# Nanobody variants against a lipocalin-like domain-containing protein

Target, a lipocalin-like domain-containing protein from Bacteroidota: MKKHSPFIALCATLIFASCSKTTVNNDPVIGIWTSTVENNSVNQKTIKTESEWIFNDAYLGRYHQYENKDLTVQTDFSWKHEDDQYIISYPGTDFPDDIVTLVQTTLQESDGDILATREQ

Starting nanobody (numbered sequentially, not by an antibody scheme): QVQLVESGGGMVQPGGSLRLSCAASGFNFGISYWSWVRRAPGKGPEWVSTISGVGDDISYADSVKGRFTISRDNAKNTLYLQMNSLKPEDTALYYCALDIVLRGKSSEHWGQGTQVTVSS

All structures and outcomes here are computed predictions about the interface, not measurements.

## Variant 1

Q: The binder's Arg103, in CDR3, lies against target Trp53, Tyr63, Tyr90, Phe95 and Pro96 and forms a salt bridge with Asp98. Binder Asp57 pairs with target Lys45, and binder Ile31 grazes target Glu67. What does I31V/D57T/R103H do?

A: It ranks lower than the parent sequence, and the model cannot place it reliably. Histidine is probably too short and too weakly charged to replace arginine, though the other mutations may contribute.

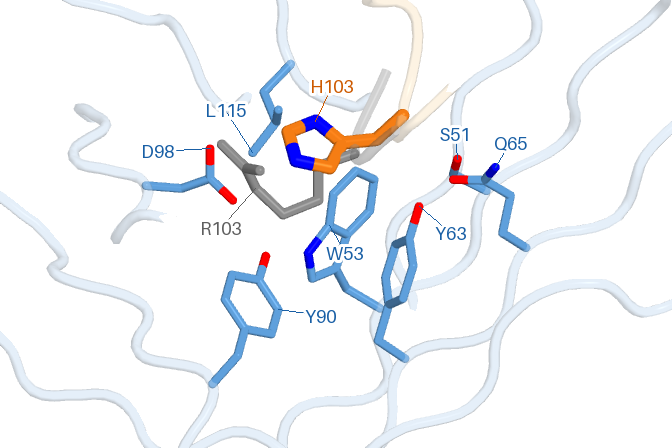
R103H, with the old side chain gray, the new one orange, and target residues including Trp53, Tyr63 and Asp98 blue. Only one of the repeated predictions is pictured each time, with dashes for its possible hydrogen bonds; the text follows the consensus of the predictions, so the two can differ.

## Variant 2

Q: Binder Lys105 forms salt bridges with target Asp98 and Glu109, while binder Gly30 brushes target Val73. How does G30S/R103M/K105R, which also replaces Arg103, fare?

A: It is predicted to weaken binding. No dependable structure emerges, but methionine, though long and flexible, cannot supply arginine's charge, which may matter beside target Asp98.

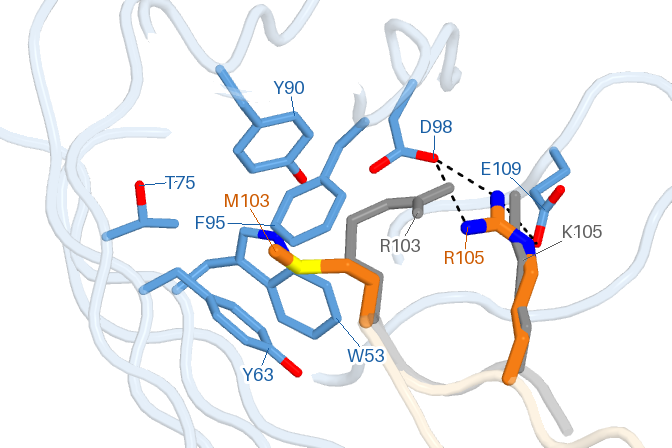
R103M/K105R near target Trp53, Tyr90, Asp98 and Glu109.

## Variant 3

Q: Binder Asp56, in CDR2, sits close to another negative charge, target Asp70. What happens when D56N/R103L neutralizes it and puts leucine among the target's aromatic rings?

A: The result is a predicted loss, with the binding geometry uncertain. Any relief from repulsion seems outweighed by the removal of arginine.

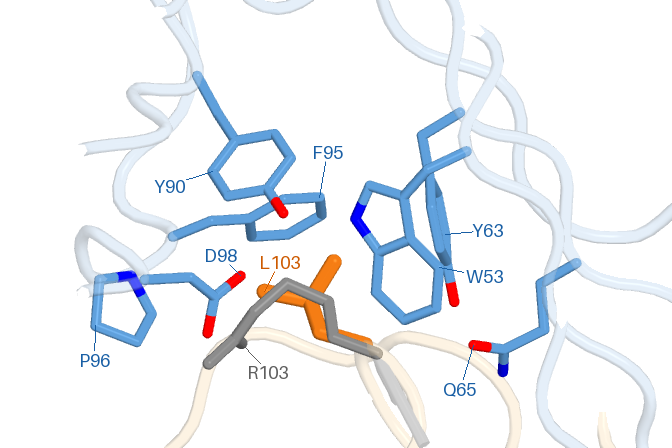
R103L among target Trp53, Tyr63, Tyr90 and Phe95.

## Variant 4

Q: Binder Asp99, in CDR3, only skims target Asn39. D57Y/D99P/R103K replaces it, removes the partner of target Lys45 and keeps a positive charge at binder position 103. What follows?

A: This variant is less likely to bind, by the model, and has no trustworthy placement. A lost salt bridge, a loop constrained by proline or lysine's smaller charged group could each be responsible.

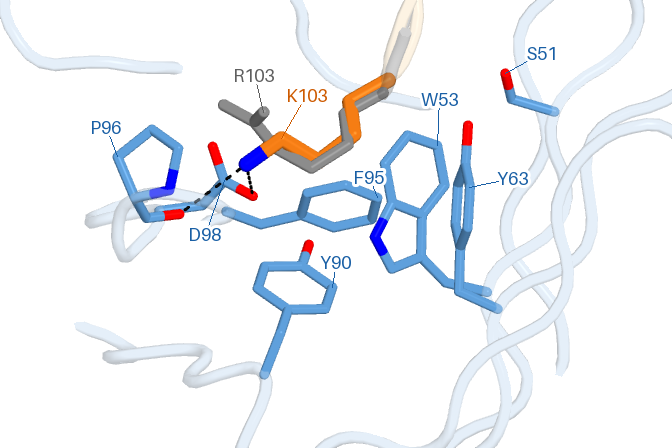
R103K beside target Trp53, Tyr63, Tyr90 and Asp98.

## Variant 5

Q: What if D99V alone replaces that aspartate at the edge of target Asn39?

A: It ranks higher and becomes the parent sequence. Val99 rests against target Asn39. Binder Tyr33 gains a hydrogen bond to target Asn68, binder Thr50 meets target Asn43, and framework Trp47 trades target Val42 for Gln44. A compact nonpolar side chain is probably easier to bury here than a carboxylate.

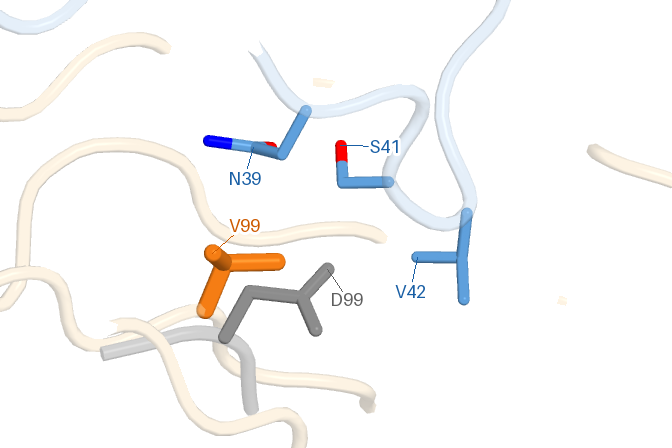
D99V beside target Asn39, Ser41 and Val42.

## Variant 6

Q: In CDR3, Val99 contacts target Asn39, and binder Leu102 nestles against target Val73 and Phe95. How does V99F/L102I compare?

A: It is predicted to diminish binding. Phe99 still meets Asn39, but Ile102 keeps only Phe95. Binder Thr50 and Trp110 lose target Asn43 and Val42, respectively. Isoleucine's earlier branching may fit poorly, or phenylalanine's bulk may displace the neighboring target loop.

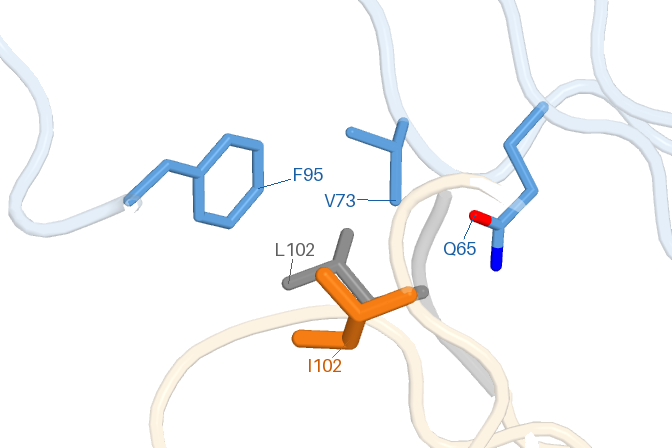
L102I with target Gln65, Val73 and Phe95.

## Variant 7

Q: D57N/V99N/R103L replaces the binder's partners for target Lys45, Asn39 and Asp98, respectively. Where does it rank?

A: It ranks lower. Leu103 touches target Tyr63, Tyr90 and Phe95 but lacks the backbone hydrogen bonds that Arg103 makes to target Tyr63 and Gln65. The salt bridges from binder positions 57 and 103 vanish, and Asn99 finds no lasting contact. Nonpolar packing apparently cannot cover these losses.

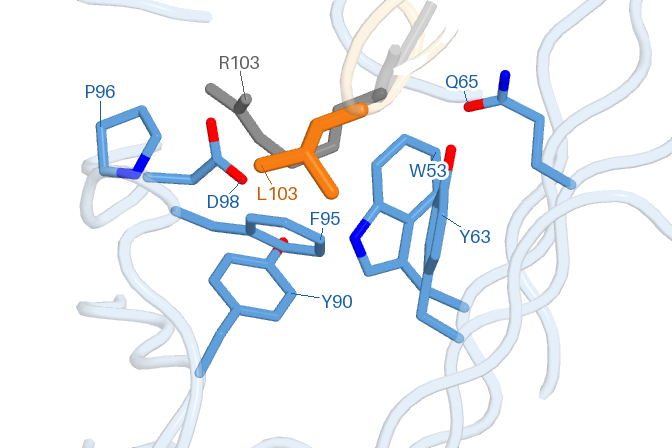
R103L near target Tyr63, Gln65, Tyr90 and Asp98.

## Variant 8

Q: Binder Ser32, in CDR1, lightly contacts target Glu67, and binder Leu102 covers target Val73 and Phe95. What is the effect of S32D/L102Y?

A: A large predicted loss follows, without a reliable complex to inspect. Aspartate may repel Glu67, and tyrosine may be too bulky for leucine's place.

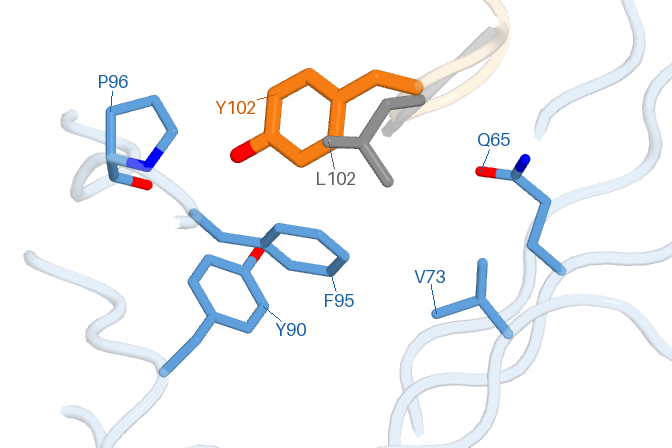
L102Y beside target Val73, Tyr90 and Phe95.

## Variant 9

Q: Next to Arg103 and its aromatic partners, binder Gly104 makes glancing contact with target Ser35, Val37, Ser51, Trp53 and Tyr63. What does R103K/G104S bring?

A: Binding is predicted to weaken. Lys103 nevertheless keeps the salt bridge and backbone hydrogen bonds, and Ser104 hydrogen-bonds to target Ser35. The cost may lie farther away, where binder Tyr33, Thr50 and Glu108 lose target Asn68, Asn43 and Val42, respectively.

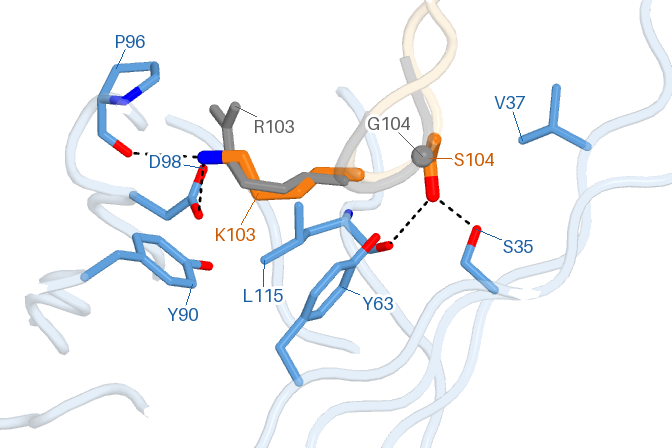
R103K/G104S with target Ser35, Tyr63, Pro96 and Asp98.

## Variant 10

Q: In CDR1, Phe27 grazes target Asp94, while binder Phe29 has no consistent partner. How does F27H/F29R/G104S, which also replaces the lightly touching Gly104, perform?

A: The model makes it less likely to bind. His27 hydrogen-bonds to target Asp94, Arg29 leans on target Phe95, and Ser104 bonds to target Ser35 and the Leu115 backbone. However, binder Tyr33 and Glu108 again lose target Asn68 and Val42. The new polar contacts may not repay the cost of shedding water.

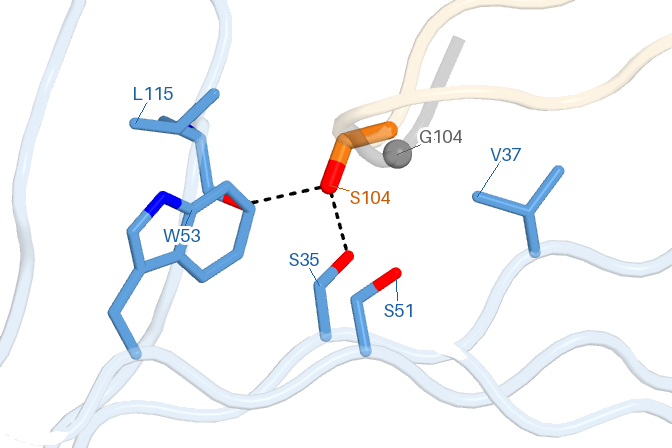
G104S near target Ser35, Trp53 and Leu115.

## Variant 11

Q: Binder Tyr33 lies against target Ile47 and Glu67 and hydrogen-bonds to Asn68. Binder Ser35 brushes target Val42 and Asn43. What happens with Y33F/S35A/L102F, which also changes the leucine beside target Val73?

A: It ranks far lower, and its position on the target is unresolved. Removing both hydroxyls may cost hydrogen bonds, while a ring at binder position 102 may crowd the site, as suspected in variant 8.

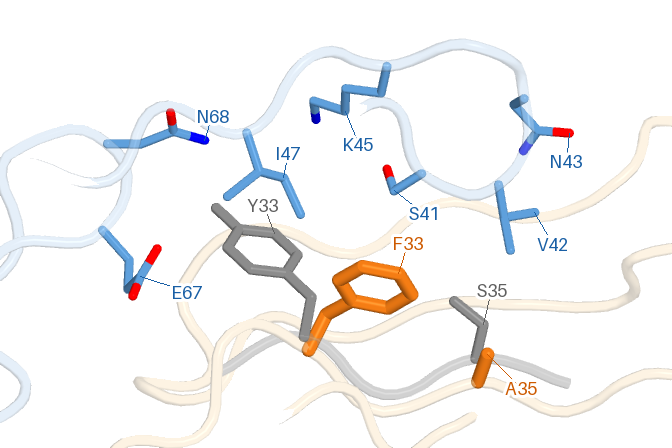
Y33F/S35A with target Val42, Asn43, Ile47 and Asn68.

## Variant 12

Q: Binder Ser32 just reaches target Glu67, and binder Val99 sits against target Asn39. What does S32M/V99S do?

A: It gives a predicted loss. Met32 reaches target Asn39 and Ile47, but Ser99 only skims Asn39, and the contacts that binder Tyr33, Trp47 and Thr50 gained with D99V disappear. Serine may be too small and polar to stand in for valine.

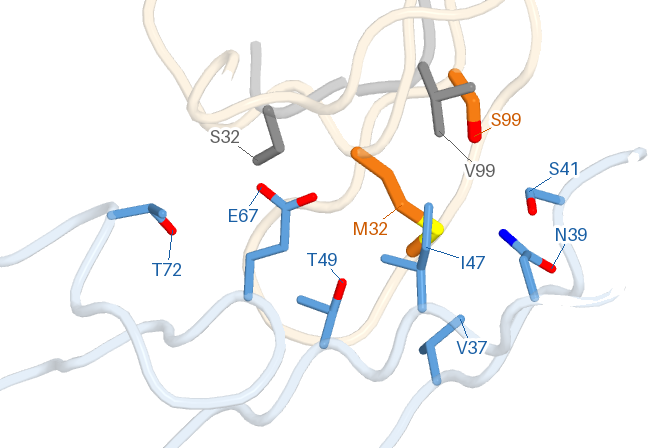
S32M/V99S near target Asn39, Ile47 and Glu67.

## Variant 13

Q: How does S32A alone, removing the binder's hydroxyl near target Glu67, compare?

A: It ranks lower. Ala32 makes faint contacts with target Ile47, Thr49 and Glu67. Some packing is gained elsewhere, but binder Tyr33 loses its bond to target Asn68 and binder Glu108 leaves target Val42. In this parent sequence, serine may help position CDR1.

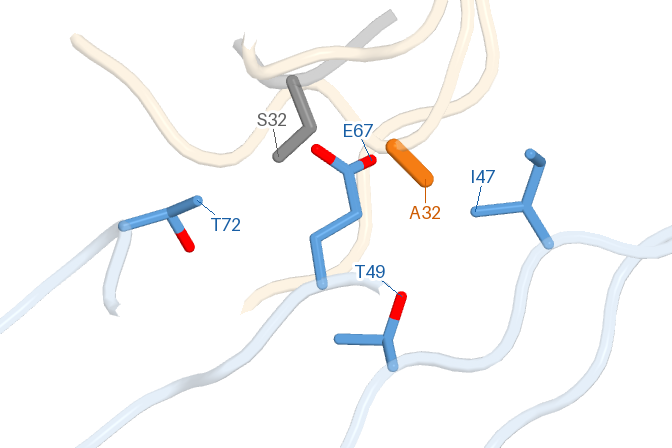
S32A beside target Ile47, Thr49, Glu67 and Thr72.

## Variant 14

Q: Binder Phe29 has no stable target contact in the parent sequence. What comes of F29T?

A: Predicted binding is essentially unchanged, so the mutation is not kept. The binder shifts and Thr29 meets target Phe95, while binder Tyr33, Thr50 and Arg103 lose target Asn68, Asn43 and Trp53, respectively. These changes may roughly cancel.

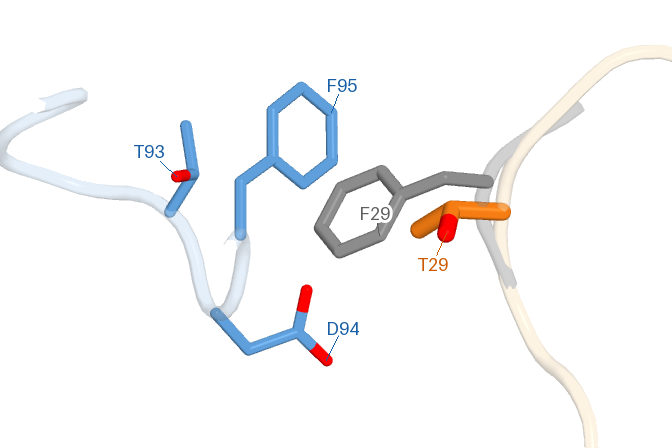
F29T with target Thr93, Asp94 and Phe95.

## Variant 15

Q: Binder Ile31 and Gly53 lack steady partners, and binder Val54 only grazes target Asp70. How does I31L/G53P/V54Y fare?

A: It is predicted to boost binding and becomes the parent sequence. In CDR2, Pro53 settles against target Glu67 and Thr72, while Tyr54 lies on target Asp70 and hydrogen-bonds to the Leu71 backbone. Binder Leu31 makes only light contact. Binder Asn28 gains a hydrogen bond to target Asp94. The added CDR2 surface is a plausible cause, though no mutation is tested alone.

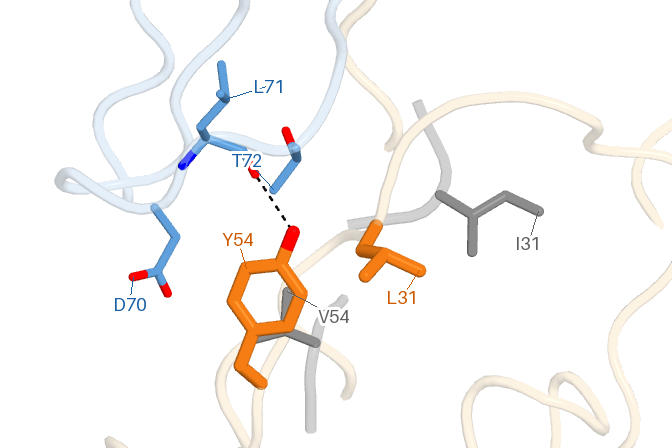
V54Y/I31L near target Asp70, Leu71 and Thr72.

## Variant 16

Q: Binder Leu31 brushes target Glu67 and Thr72, and binder Ser32 now has no regular partner. What does L31I/S32A do?

A: It brings a predicted gain and is carried forward. Ile31 makes the same light contacts and Ala32 has no steady ones, so contacts do not explain the result. Since S32A ranks lower in variant 13, either its effect depends on the surrounding residues or the return to isoleucine outweighs it.

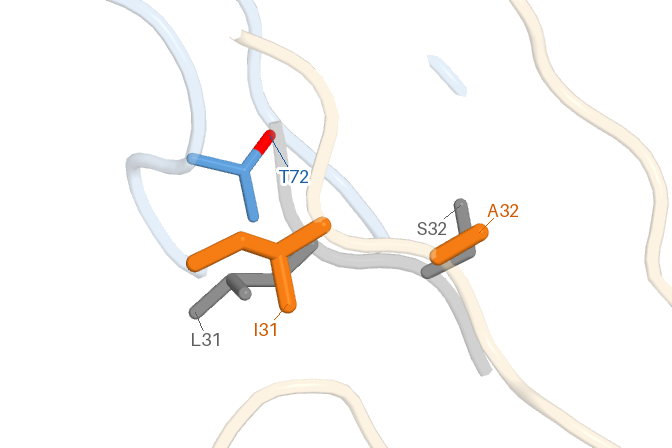
L31I/S32A beside target Thr72.

## The best design

Variant 16 is the best overall. It carries S32A/G53P/V54Y/D99V relative to the starting nanobody and ranks far higher.

Its sequence: QVQLVESGGGMVQPGGSLRLSCAASGFNFGIAYWSWVRRAPGKGPEWVSTISPYGDDISYADSVKGRFTISRDNAKNTLYLQMNSLKPEDTALYYCALVIVLRGKSSEHWGQGTQVTVSS

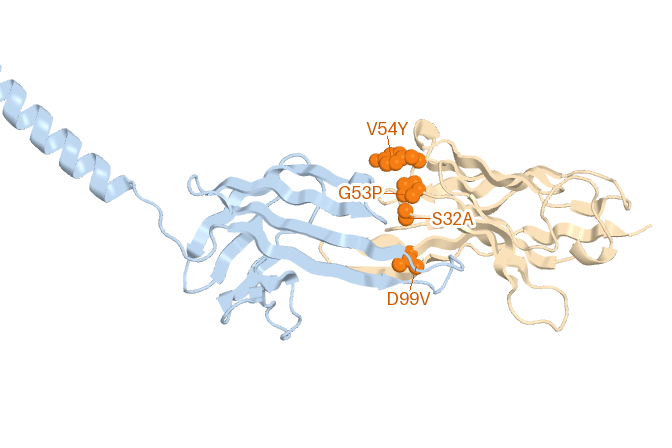
The whole final complex, with the target pale blue, the binder pale orange and side chains that differ from the start as orange spheres.

## What the predictions favor

The predictions favor a binder anchored by CDR3. Arg103 combines packing among the target's aromatic rings with backbone hydrogen bonds and a salt bridge to target Asp98. Every variant replacing it ranks lower, although each also carries other mutations. Around it, binder Val101 and Leu102 provide aliphatic packing, Gly104 stays small, and Lys105 pairs with target Asp98 and Glu109.

At binder position 99, the model prefers compact, nonpolar valine against target Asn39 and Val42. It also favors proline and tyrosine together at binder positions 53 and 54, facing the target between Glu67 and Thr72. In the best design, binder Tyr33 and Ser35 hydrogen-bond to target Asn68 and Asn43, respectively, which suggests keeping their hydroxyls.

The changes to avoid, by these predictions, are replacing binder Arg103, putting polar residues at 99 or serine at 104, and especially placing an aromatic ring at 102, a feature shared by both large losses though never tested alone.